# Fitting a minibinder to a barstar domain

The starting design is a 64-residue minibinder that rests its second and third helices, and the loop between them, against its target: a barstar (barnase inhibitor) domain-containing protein from unclassified Betaproteobacteria.

Target sequence: MDTLGAMLSDPGRAGVYHLTREPWEVAAAAGAADLACFRIDIGRAHDKADFLDHIAKAMGFPQWFAGNRDALADCLKDLSWLPGKGWVVVLEKSKHFGAGHRAEFEQAMDLMAEIADFWRAQNRPFWTLVGGPEGWSPGFAPMPAEAGNA

Starting design: QARLDSAAERDRIFRENLPLIRRNLGRKDPSGEDKYRVYRELKRRYPGFTIADFLEFLERFAAQ

The predicted pose of the binder on its target:
Amino acid sequence: MDTLGAMLSDPGRAGVYHLTREPWEVAAAAGAADLACFRIDIGRAHDKADFLDHIAKAMGFPQWFAGNRDALADCLKDLSWLPGKGWVVVLEKSKHFGAGHRAEFEQAMDLMAEIADFWRAQNRPFWTLVGGPEGWSPGFAPMPAEAGNA
Amino acid sequence: QARLDSAAERDRIFRENLPLIRRNLGRKDPSGEDKYRVYRELKRRYPGFTIADFLEFLERFAAQ
């Protein structure tokens, strides 16, 4: 397991971060570590509901949950239809949502952080990695240092 | 693996709760909220019950 895969496998480090590696590198490392990885283009999301719809489609949520916010949270706290040791969500093209609709974006990321906390208590990593154009900062820490895994 | 015991337990739970499922989902075109309500009740009755288990139940019921 490479150092990126070892980091992604650590529930203690998981959370919401600024994506600092190429999406394909993260997907490859996640796959090698038996983590489910989802690359999700949110370039057209305008609010938290749009964001959750993108998540639901990408992660294969049951369609009959649509339109029920409590059910969406239950899906994120269950994920039983997604085998693997943990989950990595790579958000691509996040600037439109994250800069253009900041308050809604922050609410969406607060939810994802809550989900990460839930899974950390279950000893499973849940990552949300926020990607966008060069030079743009989403206001989150960069991904943790990879050194120190052994 | 305990897959065989898990399958038998899911089958028992399905059979024991068929009246609940039929009462709430036996009408034409049950809503997503009806399905979620049944899921929530089964989760309450059986804390280890998952969404994957419920998807299996929905498929079995639809095949009736």

All structures and binding outcomes here come from computation, and none has been measured.

The binder's K35, F54, L55 and L58 gather around W64 in a target loop. Binder Y36 lies against target F65, N68 and A71 and hydrogen-bonds to D74. Binder I51 nestles among target F65, C75, D78 and W81, with a backbone hydrogen bond to D78, while its neighbors T50 and A52 meet target S80.

Each round edits the running best, and its swaps carry forward only if they improve the prediction.

## Helix 3 and the target's tryptophans

What happens with I to V at position 51 and L to F at position 55 together? The design is predicted to bind more weakly. The shorter V51 trades target F65 for P62, while F55 keeps target P62 and W64 and adds W81. Either swap could be responsible.

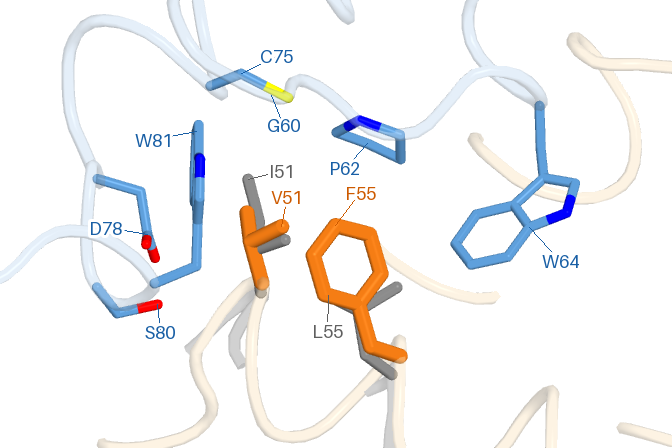
I to V at position 51 and L to F at position 55 near target P62, W64, C75 and W81, with old side chains gray, new ones orange and target residues blue. Only one of the repeated predictions is pictured each time, with dashes for its possible hydrogen bonds; a bond that most other predictions lack is treated as absent in the text.

Does A to L at position 52 make a difference? The modelled interaction stays about the same. Leucine repeats alanine's packing and backbone hydrogen bond with target S80, and its extra carbons find no new partner.

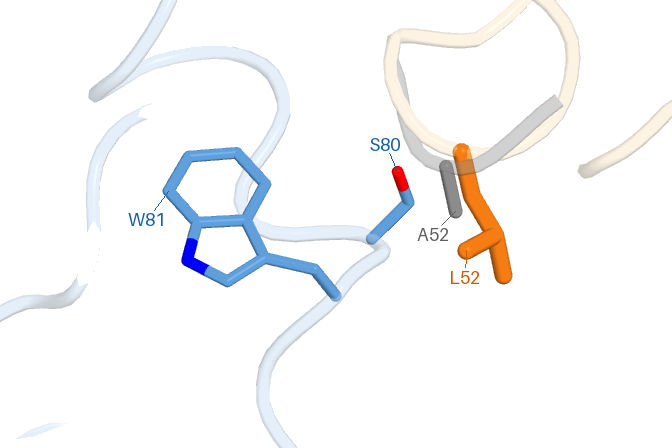
A to L at position 52, beside target S80 and W81.

How does I to F at position 51 fare? It is strongly disfavored by the calculation. The ring reaches target P62 and W64 but stops packing against D78, although the backbone hydrogen bond survives. A broad, flat side chain may fit this hollow poorly even while touching new residues.

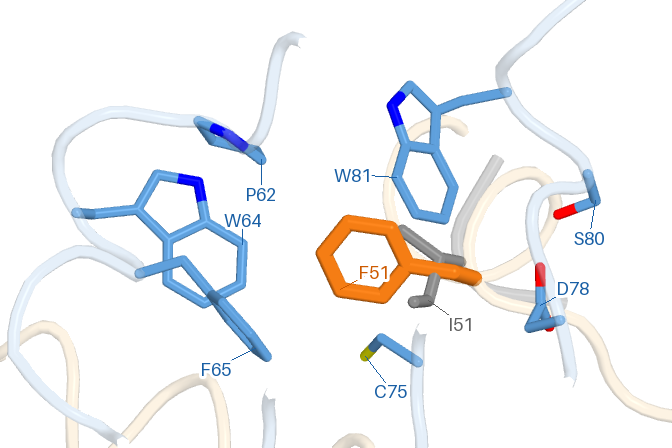
I to F at position 51, among target P62, W64, F65, D78 and W81.

What about K to D at position 35, on helix 2? The modelled interaction gets weaker. Both residues touch target W64, but a short carboxylate is probably a poorer partner for an aromatic ring than lysine's long, positively charged side chain.

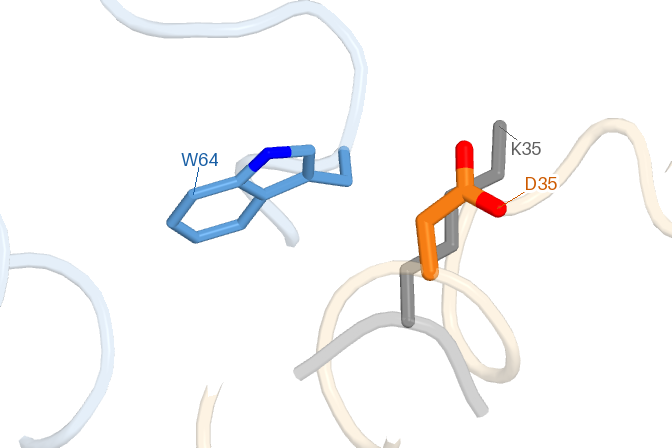
K to D at position 35, beside target W64.

## Around the target's D74 and D78

What comes of R to Y at position 40? The swap is predicted to be harmless, with no real gain. Arginine only grazes target D74, whereas tyrosine rests against it and forms a hydrogen bond. Binder Y36 loses its own packing there, so the changes may cancel.

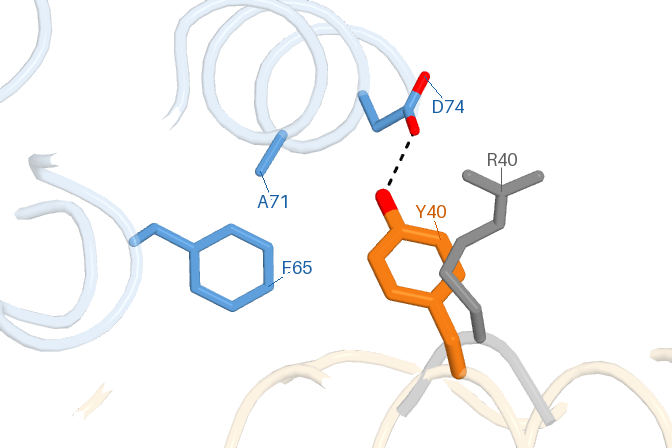
R to Y at position 40, near target F65, A71 and D74.

Does I to L at position 51 matter? Yes, the design is predicted to bind more weakly. Leucine keeps the same target partners and the backbone hydrogen bond, so the contacts do not explain the drop. Where the side chain branches may affect its fit.

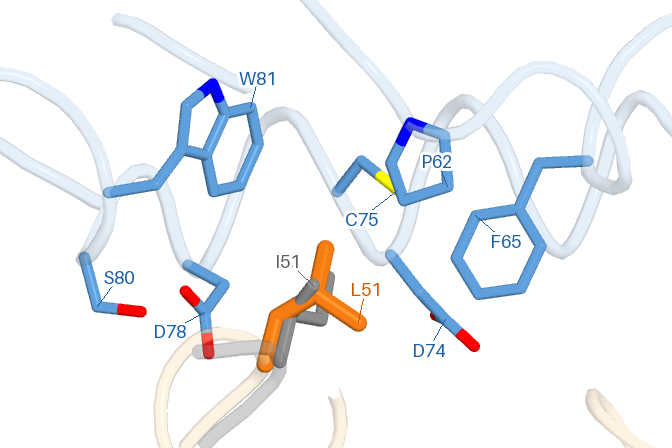
I to L at position 51, among target F65, C75, D78 and W81.

How do K to Y at position 35 and Y to F at position 36 act together? This design is predicted to bind more tightly, and it replaces the start as the running best. Y35 stays on target W64. F36 gives up target N68 and the hydrogen bond to D74, but adds W64, A66 and C75, while binder Y39 gains a hydrogen bond to target D78. Without its hydroxyl, the ring at 36 may settle better into this largely nonpolar patch, though neither swap can be credited alone.

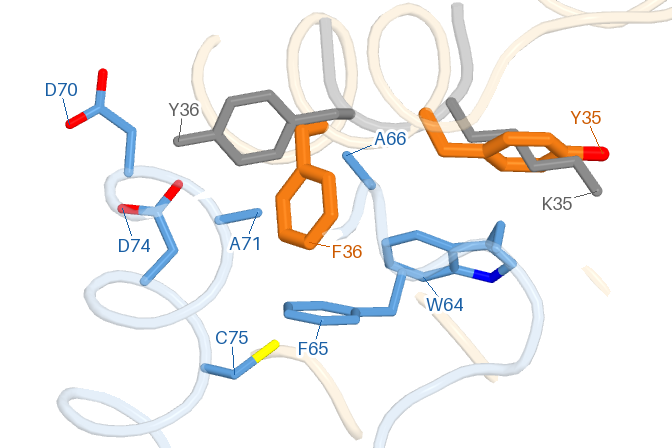
K to Y at position 35 and Y to F at position 36, near target W64, F65, A71, D74 and C75.

What follows from Y to I at position 35 with F to W at position 36? The modelled interaction gets much weaker. I35 still touches target W64. W36 reaches target D70 and hydrogen-bonds to D74 but leaves F65, A66 and C75, and binder Y39 loses its hydrogen bond. Tryptophan may be too bulky, and removing the ring at 35 may also cost something.

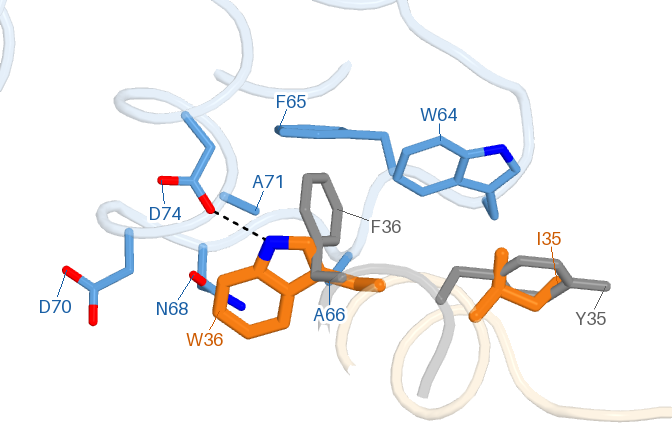
Y to I at position 35 and F to W at position 36, near target W64, D70, A71 and D74.

Is there any effect from E to A at position 41? Predicted binding is essentially unchanged, which fits a position where neither residue has a lasting contact with the target.

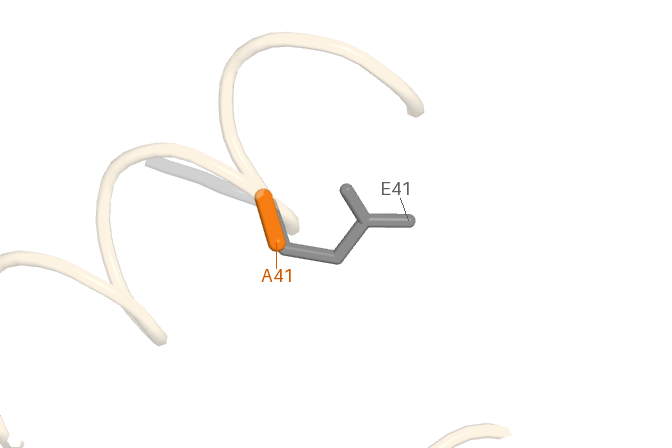
E to A at position 41, with no target residue close enough to show.

## The target's W64 loop and the binder's connecting loop

What does Y to N at position 35 do? It is predicted to be very harmful. Asparagine still touches target W64, but binder F36 loses target A66 and C75. This lone swap suggests that tyrosine's ring covers W64 better than a small polar group and helps seat its neighbor.

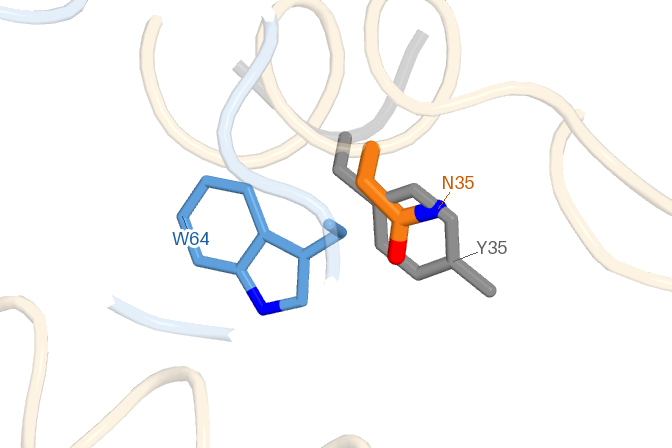
Y to N at position 35, beside target W64.

And Y to Q at position 35, combined with L to W at position 55? The calculation strongly disfavors the pair. Q35 remains on target W64, W55 moves from W64 to W81 while keeping P62, and binder F36 loses target F65, A66 and C75. The lost ring at 35 and the added bulk at 55 are both plausible causes.

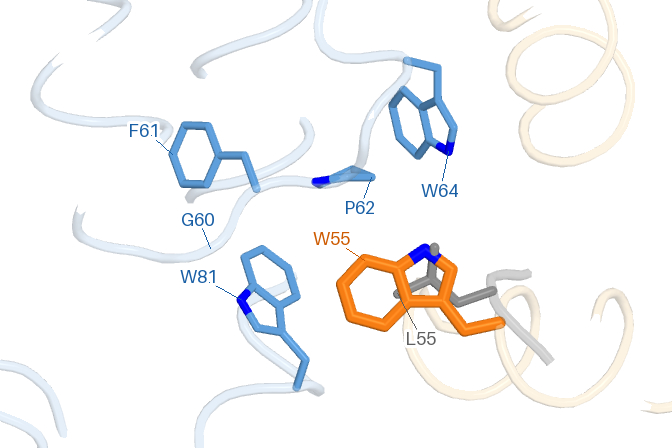
L to W at position 55, near target P62, W64 and W81.

How does the design respond to F to G at position 49, in the binder's loop? It is predicted to bind far more weakly. F49 only brushes target D78, and glycine makes no stable contact, yet binder F36 loses target F65, D74 and C75. The phenylalanine may brace the binder's fold in a way that flexible glycine cannot.

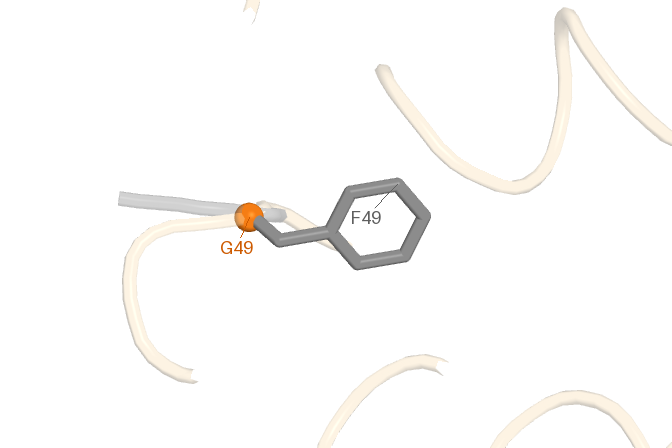
F to G at position 49, with no target residue near enough to draw.

What about F to D at position 36 with E to S at position 56? The modelled interaction becomes far weaker. D36 merely skims target W64, F65 and N68, and binder Y39 loses its hydrogen bond. Position 56 has no steady target contact before or after, so the likelier cause is replacing a well-packed ring with a negative charge near target D74.

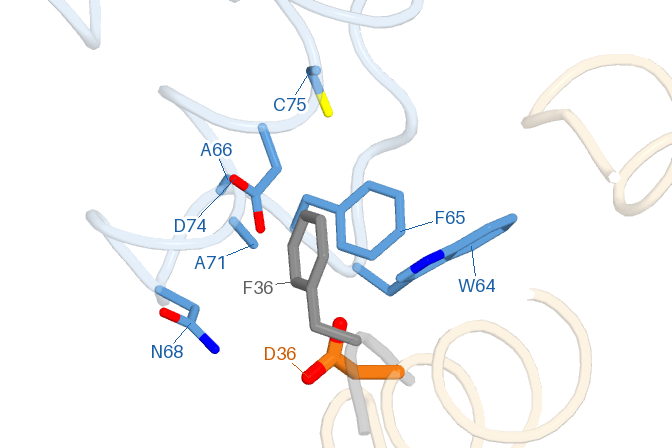
F to D at position 36, near target W64, F65, N68 and D74.

Where do G to Y at position 32 and L to F at position 58 lead? Together they are predicted to be very harmful. Glycine lightly touches target W64 and A66, while tyrosine lies against Q63 and W64. However, F58 loses leucine's contact with W64, binder F36 loses target A66 and C75, and binder Y39's hydrogen bond disappears. Either larger residue may disturb the packing around W64.

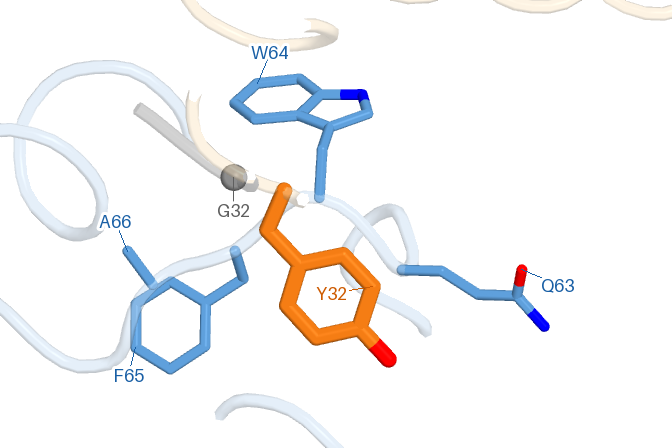
G to Y at position 32, near target Q63, W64 and A66.

## The center of the interface and its surroundings

Does D to I at position 53 change anything? The swap is predicted to be helpful and joins Y35 and F36 in the running best. Neither residue holds a contact with the target, so the contacts offer no explanation. An effect on helix 3 itself is possible.

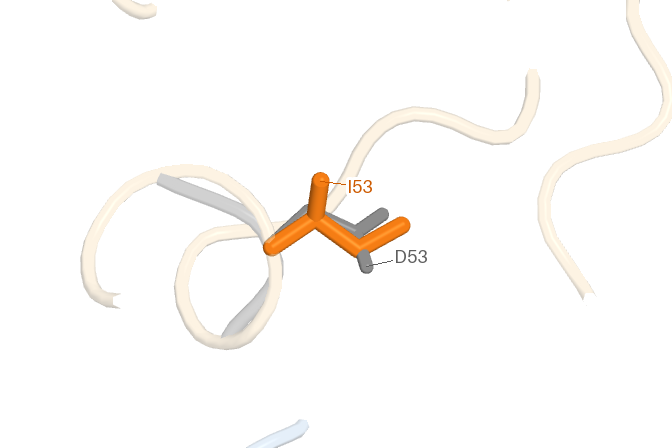
D to I at position 53, with no target residue close enough to appear.

How does F to M at position 36 compare? It is disfavored by the calculation. Methionine keeps target W64, A71 and D74 but misses F65, A66 and C75. A flexible nonpolar chain seems to fill this patch less completely than the phenyl ring.

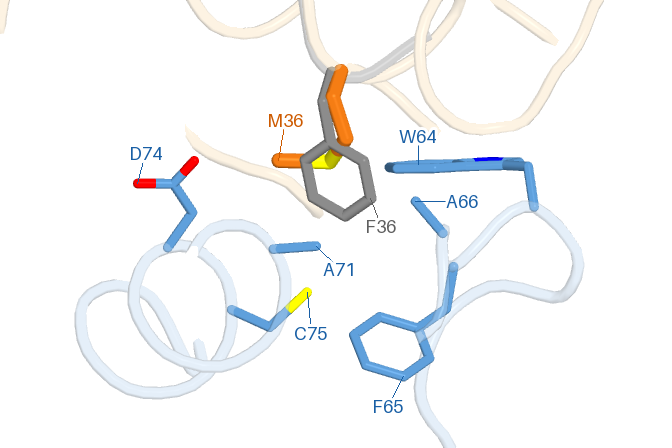
F to M at position 36, among target W64, F65, A71, D74 and C75.

What happens with I to T at position 51? The design is predicted to bind much more weakly. In the running best, I51 sits against target C75, D78 and W81, with backbone hydrogen bonds to D78 and S80. With threonine, the binder cannot be placed reliably, so its contacts are unknown. A smaller, polar side chain probably suits this hollow poorly.

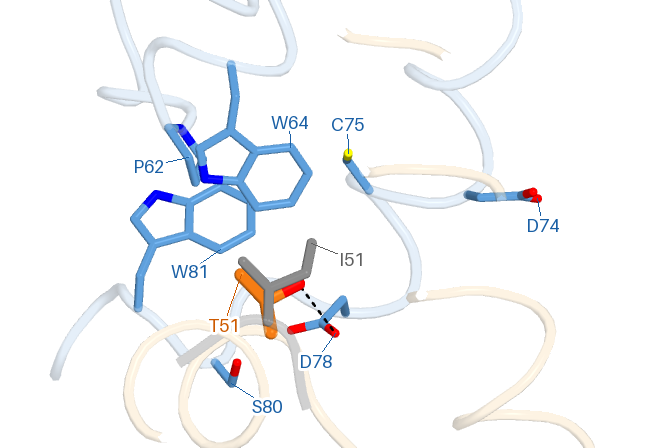
I to T at position 51, with target C75, D78, S80 and W81.

What does E to K at position 33 bring? The modelled interaction gets much weaker. Glutamate's faint contacts with target A66 and N68 vanish with lysine, and binder F36 loses target A66 and C75. Reversing the charge may shift helix 2, though these small changes hardly explain so large a drop.

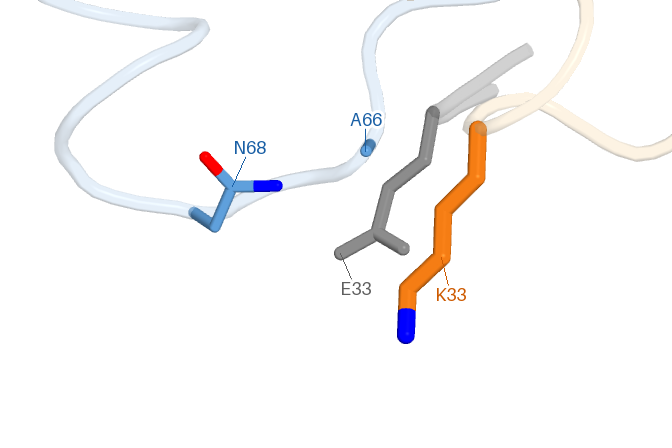
E to K at position 33, near target A66 and N68.

## The whole interface

The overall best design carries K to Y at position 35, Y to F at position 36 and D to I at position 53. It is predicted to bind far more tightly than the start, with a confidently modelled interface.

Final design: QARLDSAAERDRIFRENLPLIRRNLGRKDPSGEDYFRVYRELKRRYPGFTIAIFLEFLERFAAQ

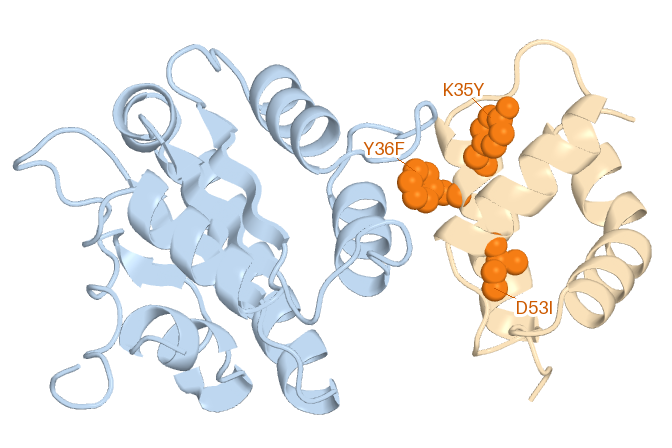
The final complex, with the target pale blue, the binder pale orange and the side chains that differ from the start as orange spheres.

The predictions favor a binder that surrounds target W64 with aromatic and nonpolar side chains, here Y35, F36, F54, L55 and L58. Among the residues tried, they prefer phenylalanine at binder position 36, spanning target W64 to C75, and isoleucine at 51, against target C75, D78 and W81. Polar links complete the modelled site: binder Y39 hydrogen-bonds to target D78, binder R40 forms a salt bridge with target D74, and binder I51 and A52 make backbone hydrogen bonds in the target's D78 and S80 region.

Outside this center, the predictions favor keeping the binder's E33, F49 and I53, despite their scant contact with the target. They argue against small polar residues at 35, 36 and 51, and against a change of shape at 51. Larger rings at 32, 36, 55 and 58 also call for caution, although that evidence comes only from paired swaps.